Designing a minibinder for a Frankia RICIN domain-containing protein

Target sequence, possibly one domain of the full protein: MAHPTAPPPQRPAGPAVAAPPAVAAPAQGVLGRTFTDVATHSCLDSNAQGQVYTLGCNQGNYQHWVYAAGNDGVRLRNAQTNNCVGSRANPAPDGTRYQGTVYAIGCDGGAAQLWTTSSDGAGMTFRNAATGECLDSNADGRVYTQGCNHGDYQRWG

Starting minibinder, 73 residues: MFTEDEAFFILIEISFYALKGKPAKGSKDISAEEKEKLQKKVKELSPEEFIKALKNPKAALKILNELLKKVRK

The site is built largely from target strands, including Q51 to L55, R88, T101 to I105 and G141 to V143, bordered by loop residues such as Q49, N90 and D140. The binder meets it mainly with helices 1 and 3. All structures and effects here are model predictions, untested by experiment. Each variant alters the binder and is compared with the baseline, the best design so far.

Variant 1. In helix 1, binder F9 rests against target N90 and T101, and F16 against target Y53, G141 and R142. What follows from F to M at position 9 and F to R at position 16?

Result: The variant ranks much lower, with no reliable placement on the target. Both aromatic rings are gone, and arginine may be repelled by target R142.

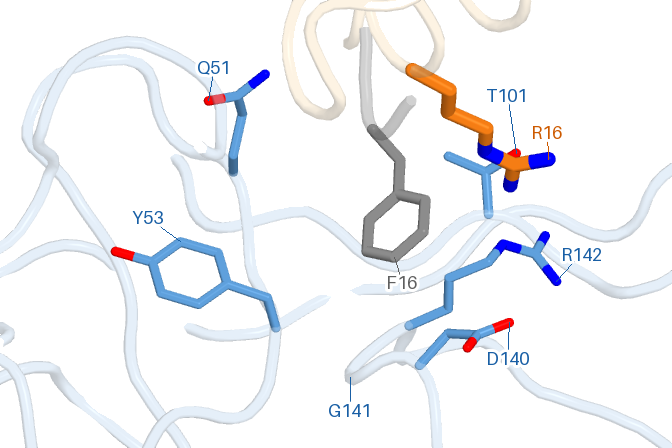
F to R at position 16 near target Y53 and R142, with the old side chain gray, the new one orange and target residues blue. Only one of the repeated predictions is pictured each time, with dashes for its possible hydrogen bonds; the discussion ignores those that don't recur across predictions.

Variant 2. Also in helix 1, D5 grazes target R88, N90 and P91, while L19 leans on target Y53. How do D to N at position 5 and L to Y at position 19 fare?

Result: They are predicted to be strongly deleterious, leaving the binding geometry uncertain. Tyrosine may crowd Y53, or the lost negative charge near R88 may matter.

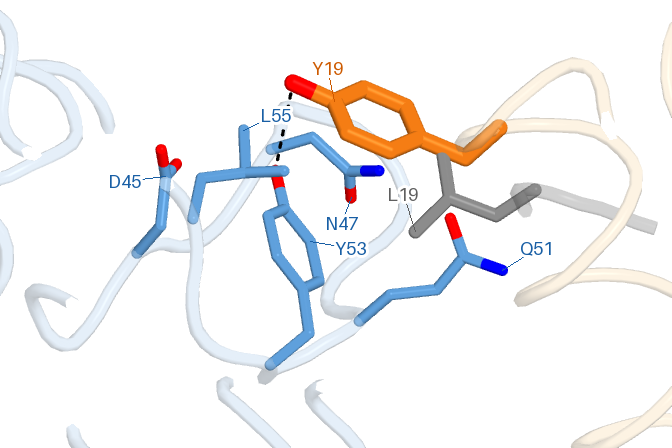
L to Y at position 19, beside target Q51 and Y53.

Variant 3. Helix 1's F8 lies against target R88, T101 and Y103, and helix 3's F50 against target Q49 and Q51. What about F to Y at position 8 with F to D at position 50?

Result: The modelled interaction gets much weaker, and no dependable complex emerges. Burying a new hydroxyl or charge could be costly.

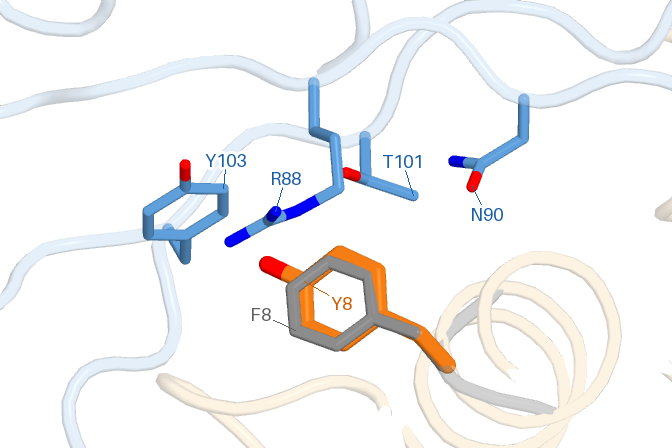
F to Y at position 8, overlaid on the baseline pose near target R88, T101 and Y103.

Variant 4. Binder D5 skims target R88, N90 and P91, and loop residue K22 forms a salt bridge with target D140. What do D to E at position 5 and K to M at position 22 do?

Result: The pair is predicted to be roughly neutral, so the baseline stays. E5 still brushes R88 and N90, M22 rests on D140, and binder F9 loses target T101. The salt bridge appears dispensable.

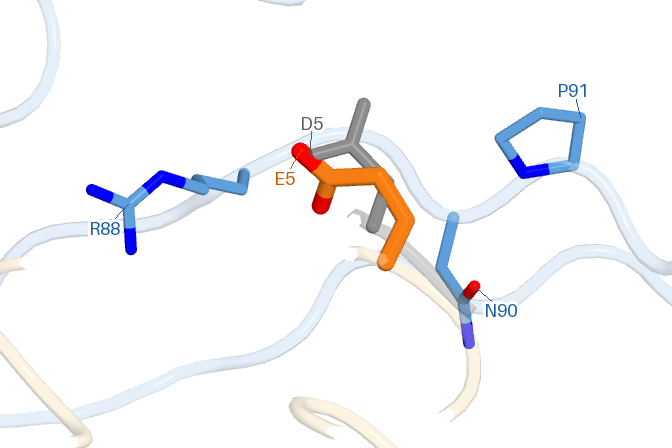
D to E at position 5, with target R88, N90 and P91.

Variant 5. Binder L19 touches target Y53, and K55 in helix 3 touches target I105. What is the effect of L to T at position 19 and K to W at position 55?

Result: The design ranks far lower and cannot be positioned with confidence. Threonine suits helices poorly, and tryptophan may be too bulky beside I105.

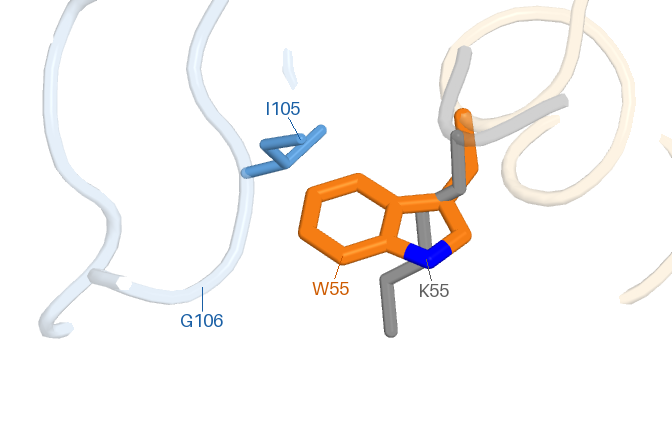
K to W at position 55, superimposed on the baseline pose by target I105 and G106.

Variant 6. Binder L19 meets target Y53, while P47, early in helix 3, meets target Q49. Where do L to S at position 19 and P to I at position 47 lead?

Result: Predicted binding is much weaker, with no trustworthy pose. Serine offers Y53 little nonpolar surface, and proline may help start helix 3.

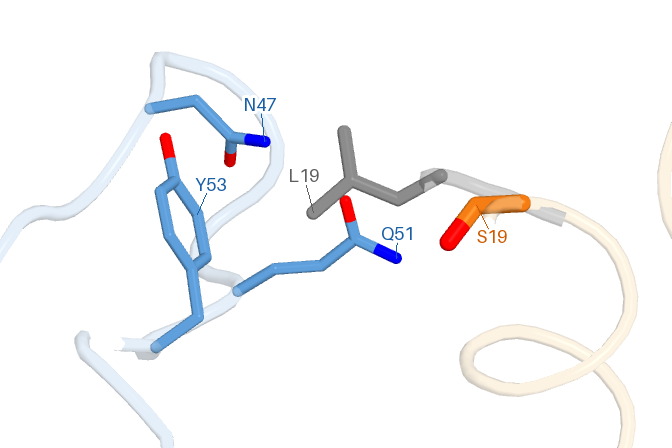
L to S at position 19, near target N47, Q51 and Y53.

Variant 7. Binder L19 adjoins target Y53, whereas loop residue D29 has no lasting target contact. What happens with L to A at position 19 and D to G at position 29?

Result: The variant ranks lower and its placement is uncertain. Glycine may loosen the loop, but its effect cannot be separated from alanine's.

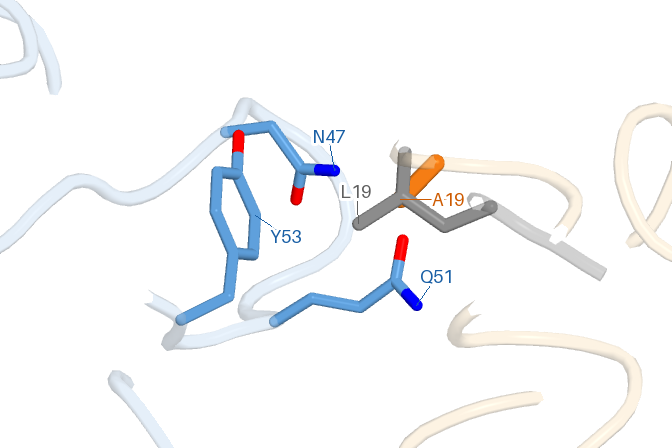
L to A at position 19, facing target Q51 and Y53.

Variant 8. Binder F8 contacts target R88, T101 and Y103, and P57 in helix 4 also contacts R88. How does the design respond to F to I at position 8 and P to A at position 57?

Result: The pair is predicted to be highly deleterious, and no convincing complex forms. Isoleucine lacks a flat ring to lay against arginine, and losing proline may reshape helix 4.

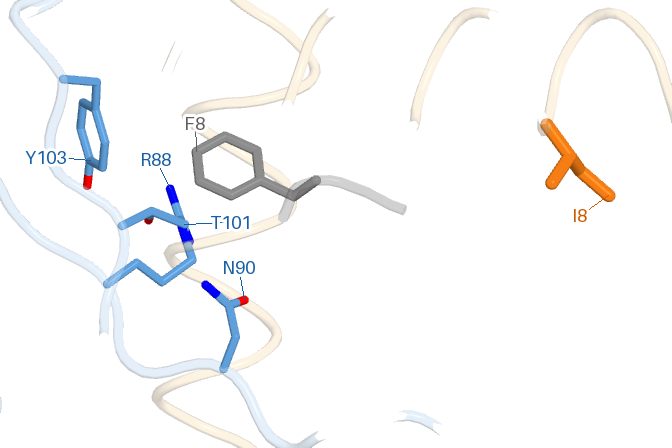
F to I at position 8, laid onto the baseline pose beside target R88 and Y103.

Variant 9. K41 in helix 2 makes no steady target contact, and binder F50 sits against target Q49 and Q51. What comes of K to L at position 41 and F to M at position 50?

Result: The modelled interaction gets much stronger, and both substitutions enter the baseline. M50 keeps only Q49, binder P47 gains target A48, and L41 stays off the interface. Flexible methionine may let helix 3 settle, or leucine may stabilize the fold.

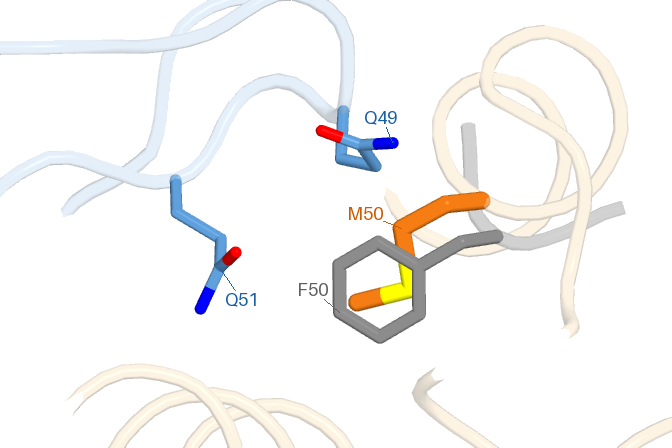
F to M at position 50, with target Q49 and Q51.

Variant 10. Helix 3's I51 presses on target Q49, and binder P57 on target R88. What do I to A at position 51 and P to S at position 57 bring?

Result: The design is predicted to bind much more weakly. S57 hydrogen-bonds to R88, but A51 only grazes target Q49 and I105. The new bond probably cannot repay the lost packing.

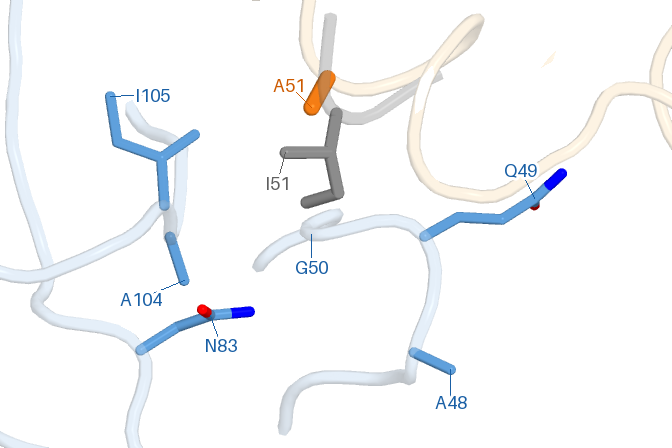
I to A at position 51, near target Q49 and I105.

Variant 11. In this baseline, helix 1's I12 touches target T101 and Y103, and F16 touches target G141 and R142. How do I to V at position 12 and F to Q at position 16 compare?

Result: The variant ranks higher and becomes the baseline. V12 retains T101, while Q16 keeps R142 and hydrogen-bonds to the backbone of target V52 and V143. Binder F9 gains target P91, Y17 gains R142, and E13 forms a salt bridge with target R97. Glutamine's amide plausibly satisfies backbone groups that phenylalanine cannot.

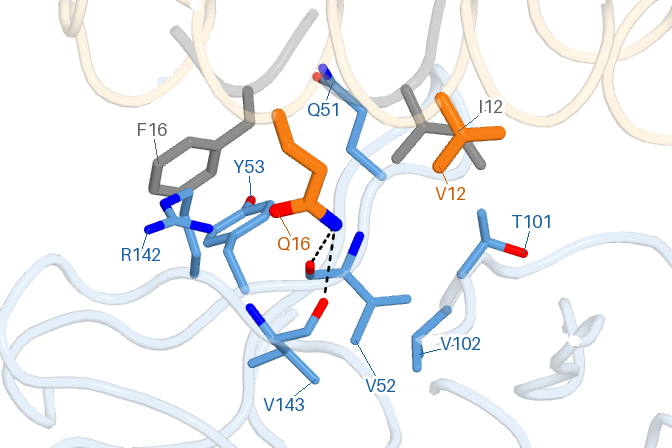
F to Q at position 16 and I to V at position 12, near target V52, T101 and V143.

Variant 12. Helix 1's S15 has a backbone hydrogen bond with target Q51, and binder Q16 bonds to target V52 and V143. What follows from S to N at position 15 and Q to Y at position 16?

Result: It ranks far lower, without a credible pose. Tyrosine probably cannot reproduce the amide's bonds, and asparagine may add crowding.

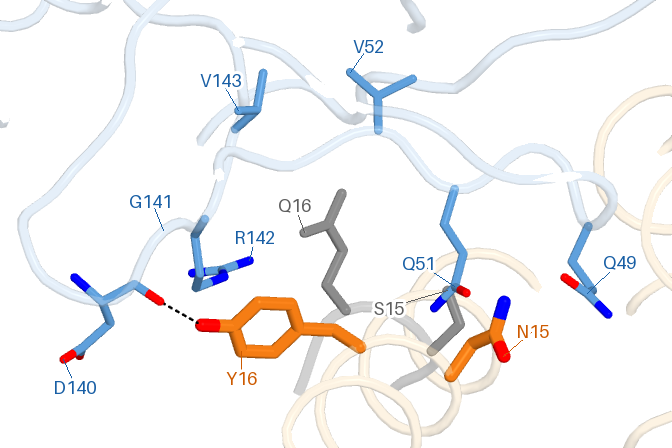
Q to Y at position 16 and S to N at position 15, by target Q51, V52 and V143.

Variant 13. Binder V12 rests on target T101, while helix 1's K20 touches target Y53, D140 and G141 and bonds to target T54's backbone. What about V to T at position 12 with K to R at position 20?

Result: The modelled interaction gets weaker. T12 keeps T101, but R20 trades Y53 and T54 for backbone bonds to D140 and G141. Binder D5 gains a salt bridge with target R88, yet D5 and F9 lose target P91, and F9 loses T101. Reduced nonpolar contact may outweigh the polar gains.

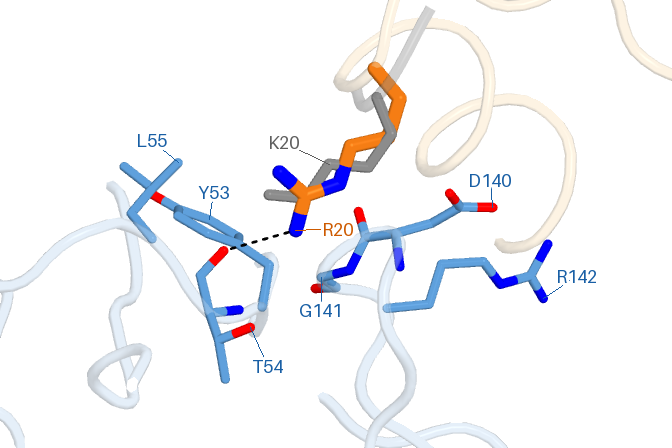
K to R at position 20, among target Y53, T54, D140 and G141.

Variant 14. Helix 1's E13 pairs with target R97, and helix 3's L54 nestles against target G50, Y103 and I105. How do E to H at position 13 and L to M at position 54 fare?

Result: Predicted binding weakens sharply and the pose becomes unreliable. Histidine gives up the negative charge, and methionine may fit less snugly than branched leucine.

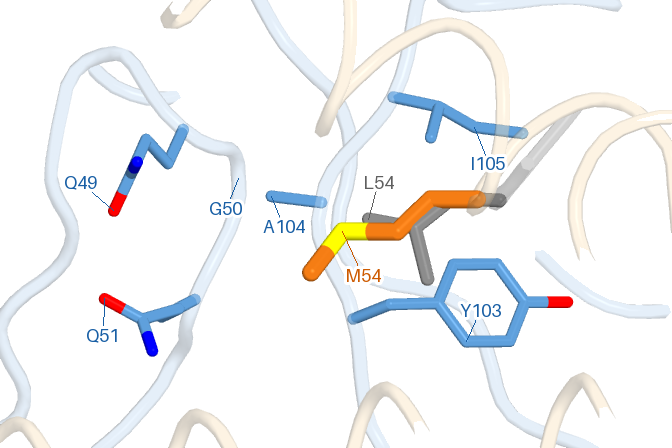
L to M at position 54, with target G50, Y103 and I105.

Variant 15. Binder K22 lies against target D140 in a salt bridge, and loop residue L45 has no persistent target contact. What do K to L at position 22 and L to I at position 45 do?

Result: The pair is predicted to be beneficial and is carried forward. L22 touches target D140 and R142, while I45 makes no steady contact. Nonpolar coverage may be worth more here than an exposed salt bridge, though isoleucine could also contribute.

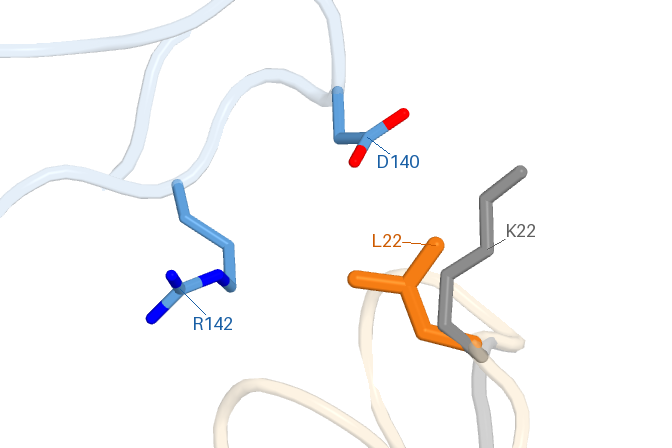
K to L at position 22, beside target D140 and R142.

Variant 16. Loop residue S46 lacks a stable target contact, and binder P47 touches target A48 and Q49. What happens with S to W at position 46 and P to T at position 47?

Result: The variant ranks much lower, with no well-defined placement. Serine followed by proline often caps a helix, so the start of helix 3 may be disturbed.

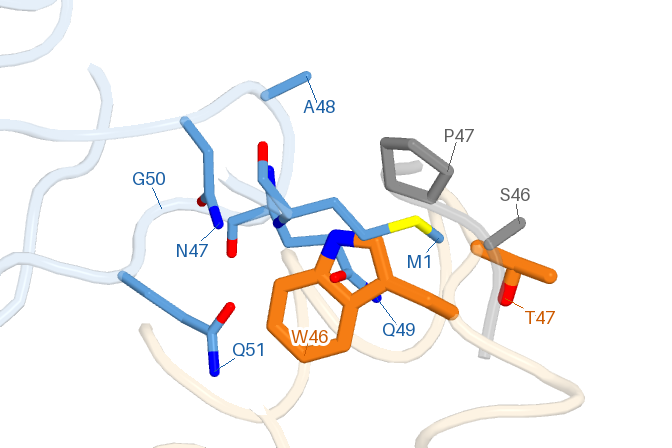
P to T at position 47 and S to W at position 46, overlaid on the baseline pose near target A48 and Q49.

Variant 17. Binder L19 now touches target Q51 and Y53, and K20 touches target Y53 and G141 while bonding to target T54's backbone. What is the effect of L to A at position 19 and K to I at position 20?

Result: The design is predicted to bind more tightly and becomes the baseline. A19 keeps Y53, and I20 spans target Y53, G141 and R142. Binder F8 gains target T101, E13 gains R142, and S15 swaps its bond to Q51 for packing, while F9 loses target P91 and L22 loses R142. Isoleucine may supply the packing that alanine gives up. The same alanine ranked lower in variant 7, so context seems to matter.

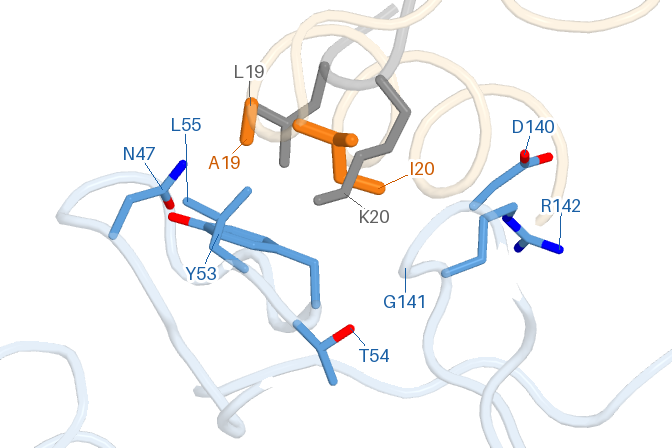
K to I at position 20 and L to A at position 19, by target Y53, G141 and R142.

Variant 18. Binder V12 meets target T101, and Q16 hydrogen-bonds to target R142 and the backbone of V52 and V143. Where do V to R at position 12 and Q to Y at position 16 lead?

Result: They are predicted to be strongly deleterious, and the complex is poorly determined. Both larger side chains may crowd the interface, and tyrosine again removes the amide.

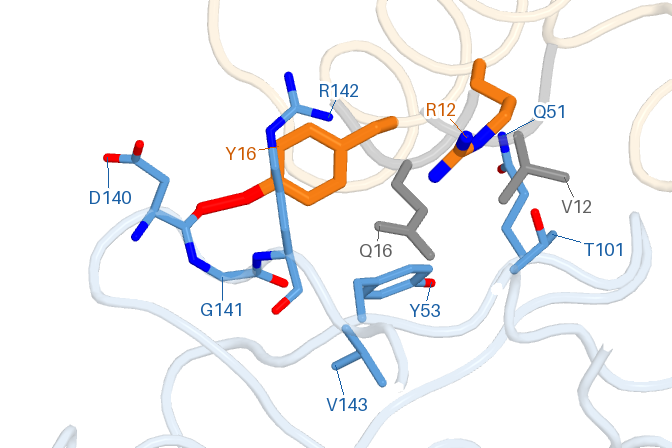
Q to Y at position 16 and V to R at position 12, near target T101, R142 and V143.

Variant 19. Binder Q16 bonds to target V52, R142 and V143, and K55 lies along target I105. What comes of Q to A at position 16 and K to L at position 55?

Result: The modelled interaction gets weaker, so the baseline stands. L55 preserves the I105 contact, whereas A16 merely touches R142, making the lost hydrogen bonds the likelier cause.

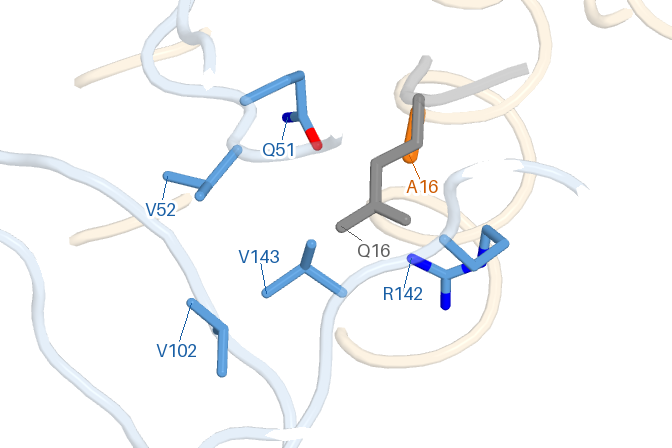
Q to A at position 16, with target V52, R142 and V143.

The best design is variant 17, which ranks far higher than the start and has a confidently predicted interface. It carries V12, Q16, A19, I20, L22, L41, I45 and M50.

Final sequence: MFTEDEAFFILVEISQYAAIGLPAKGSKDISAEEKEKLQKLVKEISPEEMIKALKNPKAALKILNELLKKVRK

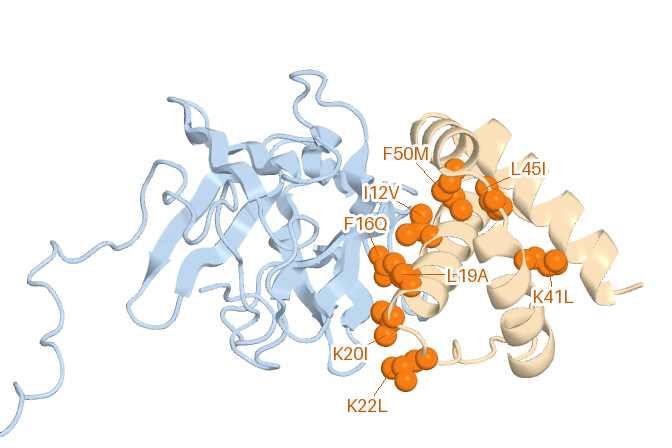
The final complex, with the target pale blue, the binder pale orange and side chains that differ from the start as orange spheres.

What does this target want? Substitutions came in pairs, so individual preferences are inferences. In binder helix 1, the predictions favor phenylalanines at 8 and 9 near target R88 and N90, a compact nonpolar residue at 12 against target T101, and glutamine at 16 to reach the backbone of target V52 and V143. Alanine at 19 with isoleucine at 20 suits target Y53, and leucine at 22 suits the surface by target D140. In helix 3, they favor proline at 47, methionine at 50, isoleucine at 51 and leucine at 54 along target A48 to G50, Y103 and I105.

The predictions discourage arginine or tyrosine at 16, polar residues at 12 or 19, a negative charge at 50, and replacing the prolines at 47 and 57. They favor close nonpolar packing around well-placed hydrogen bonds, and a new salt bridge or hydrogen bond need not compensate for packing lost elsewhere.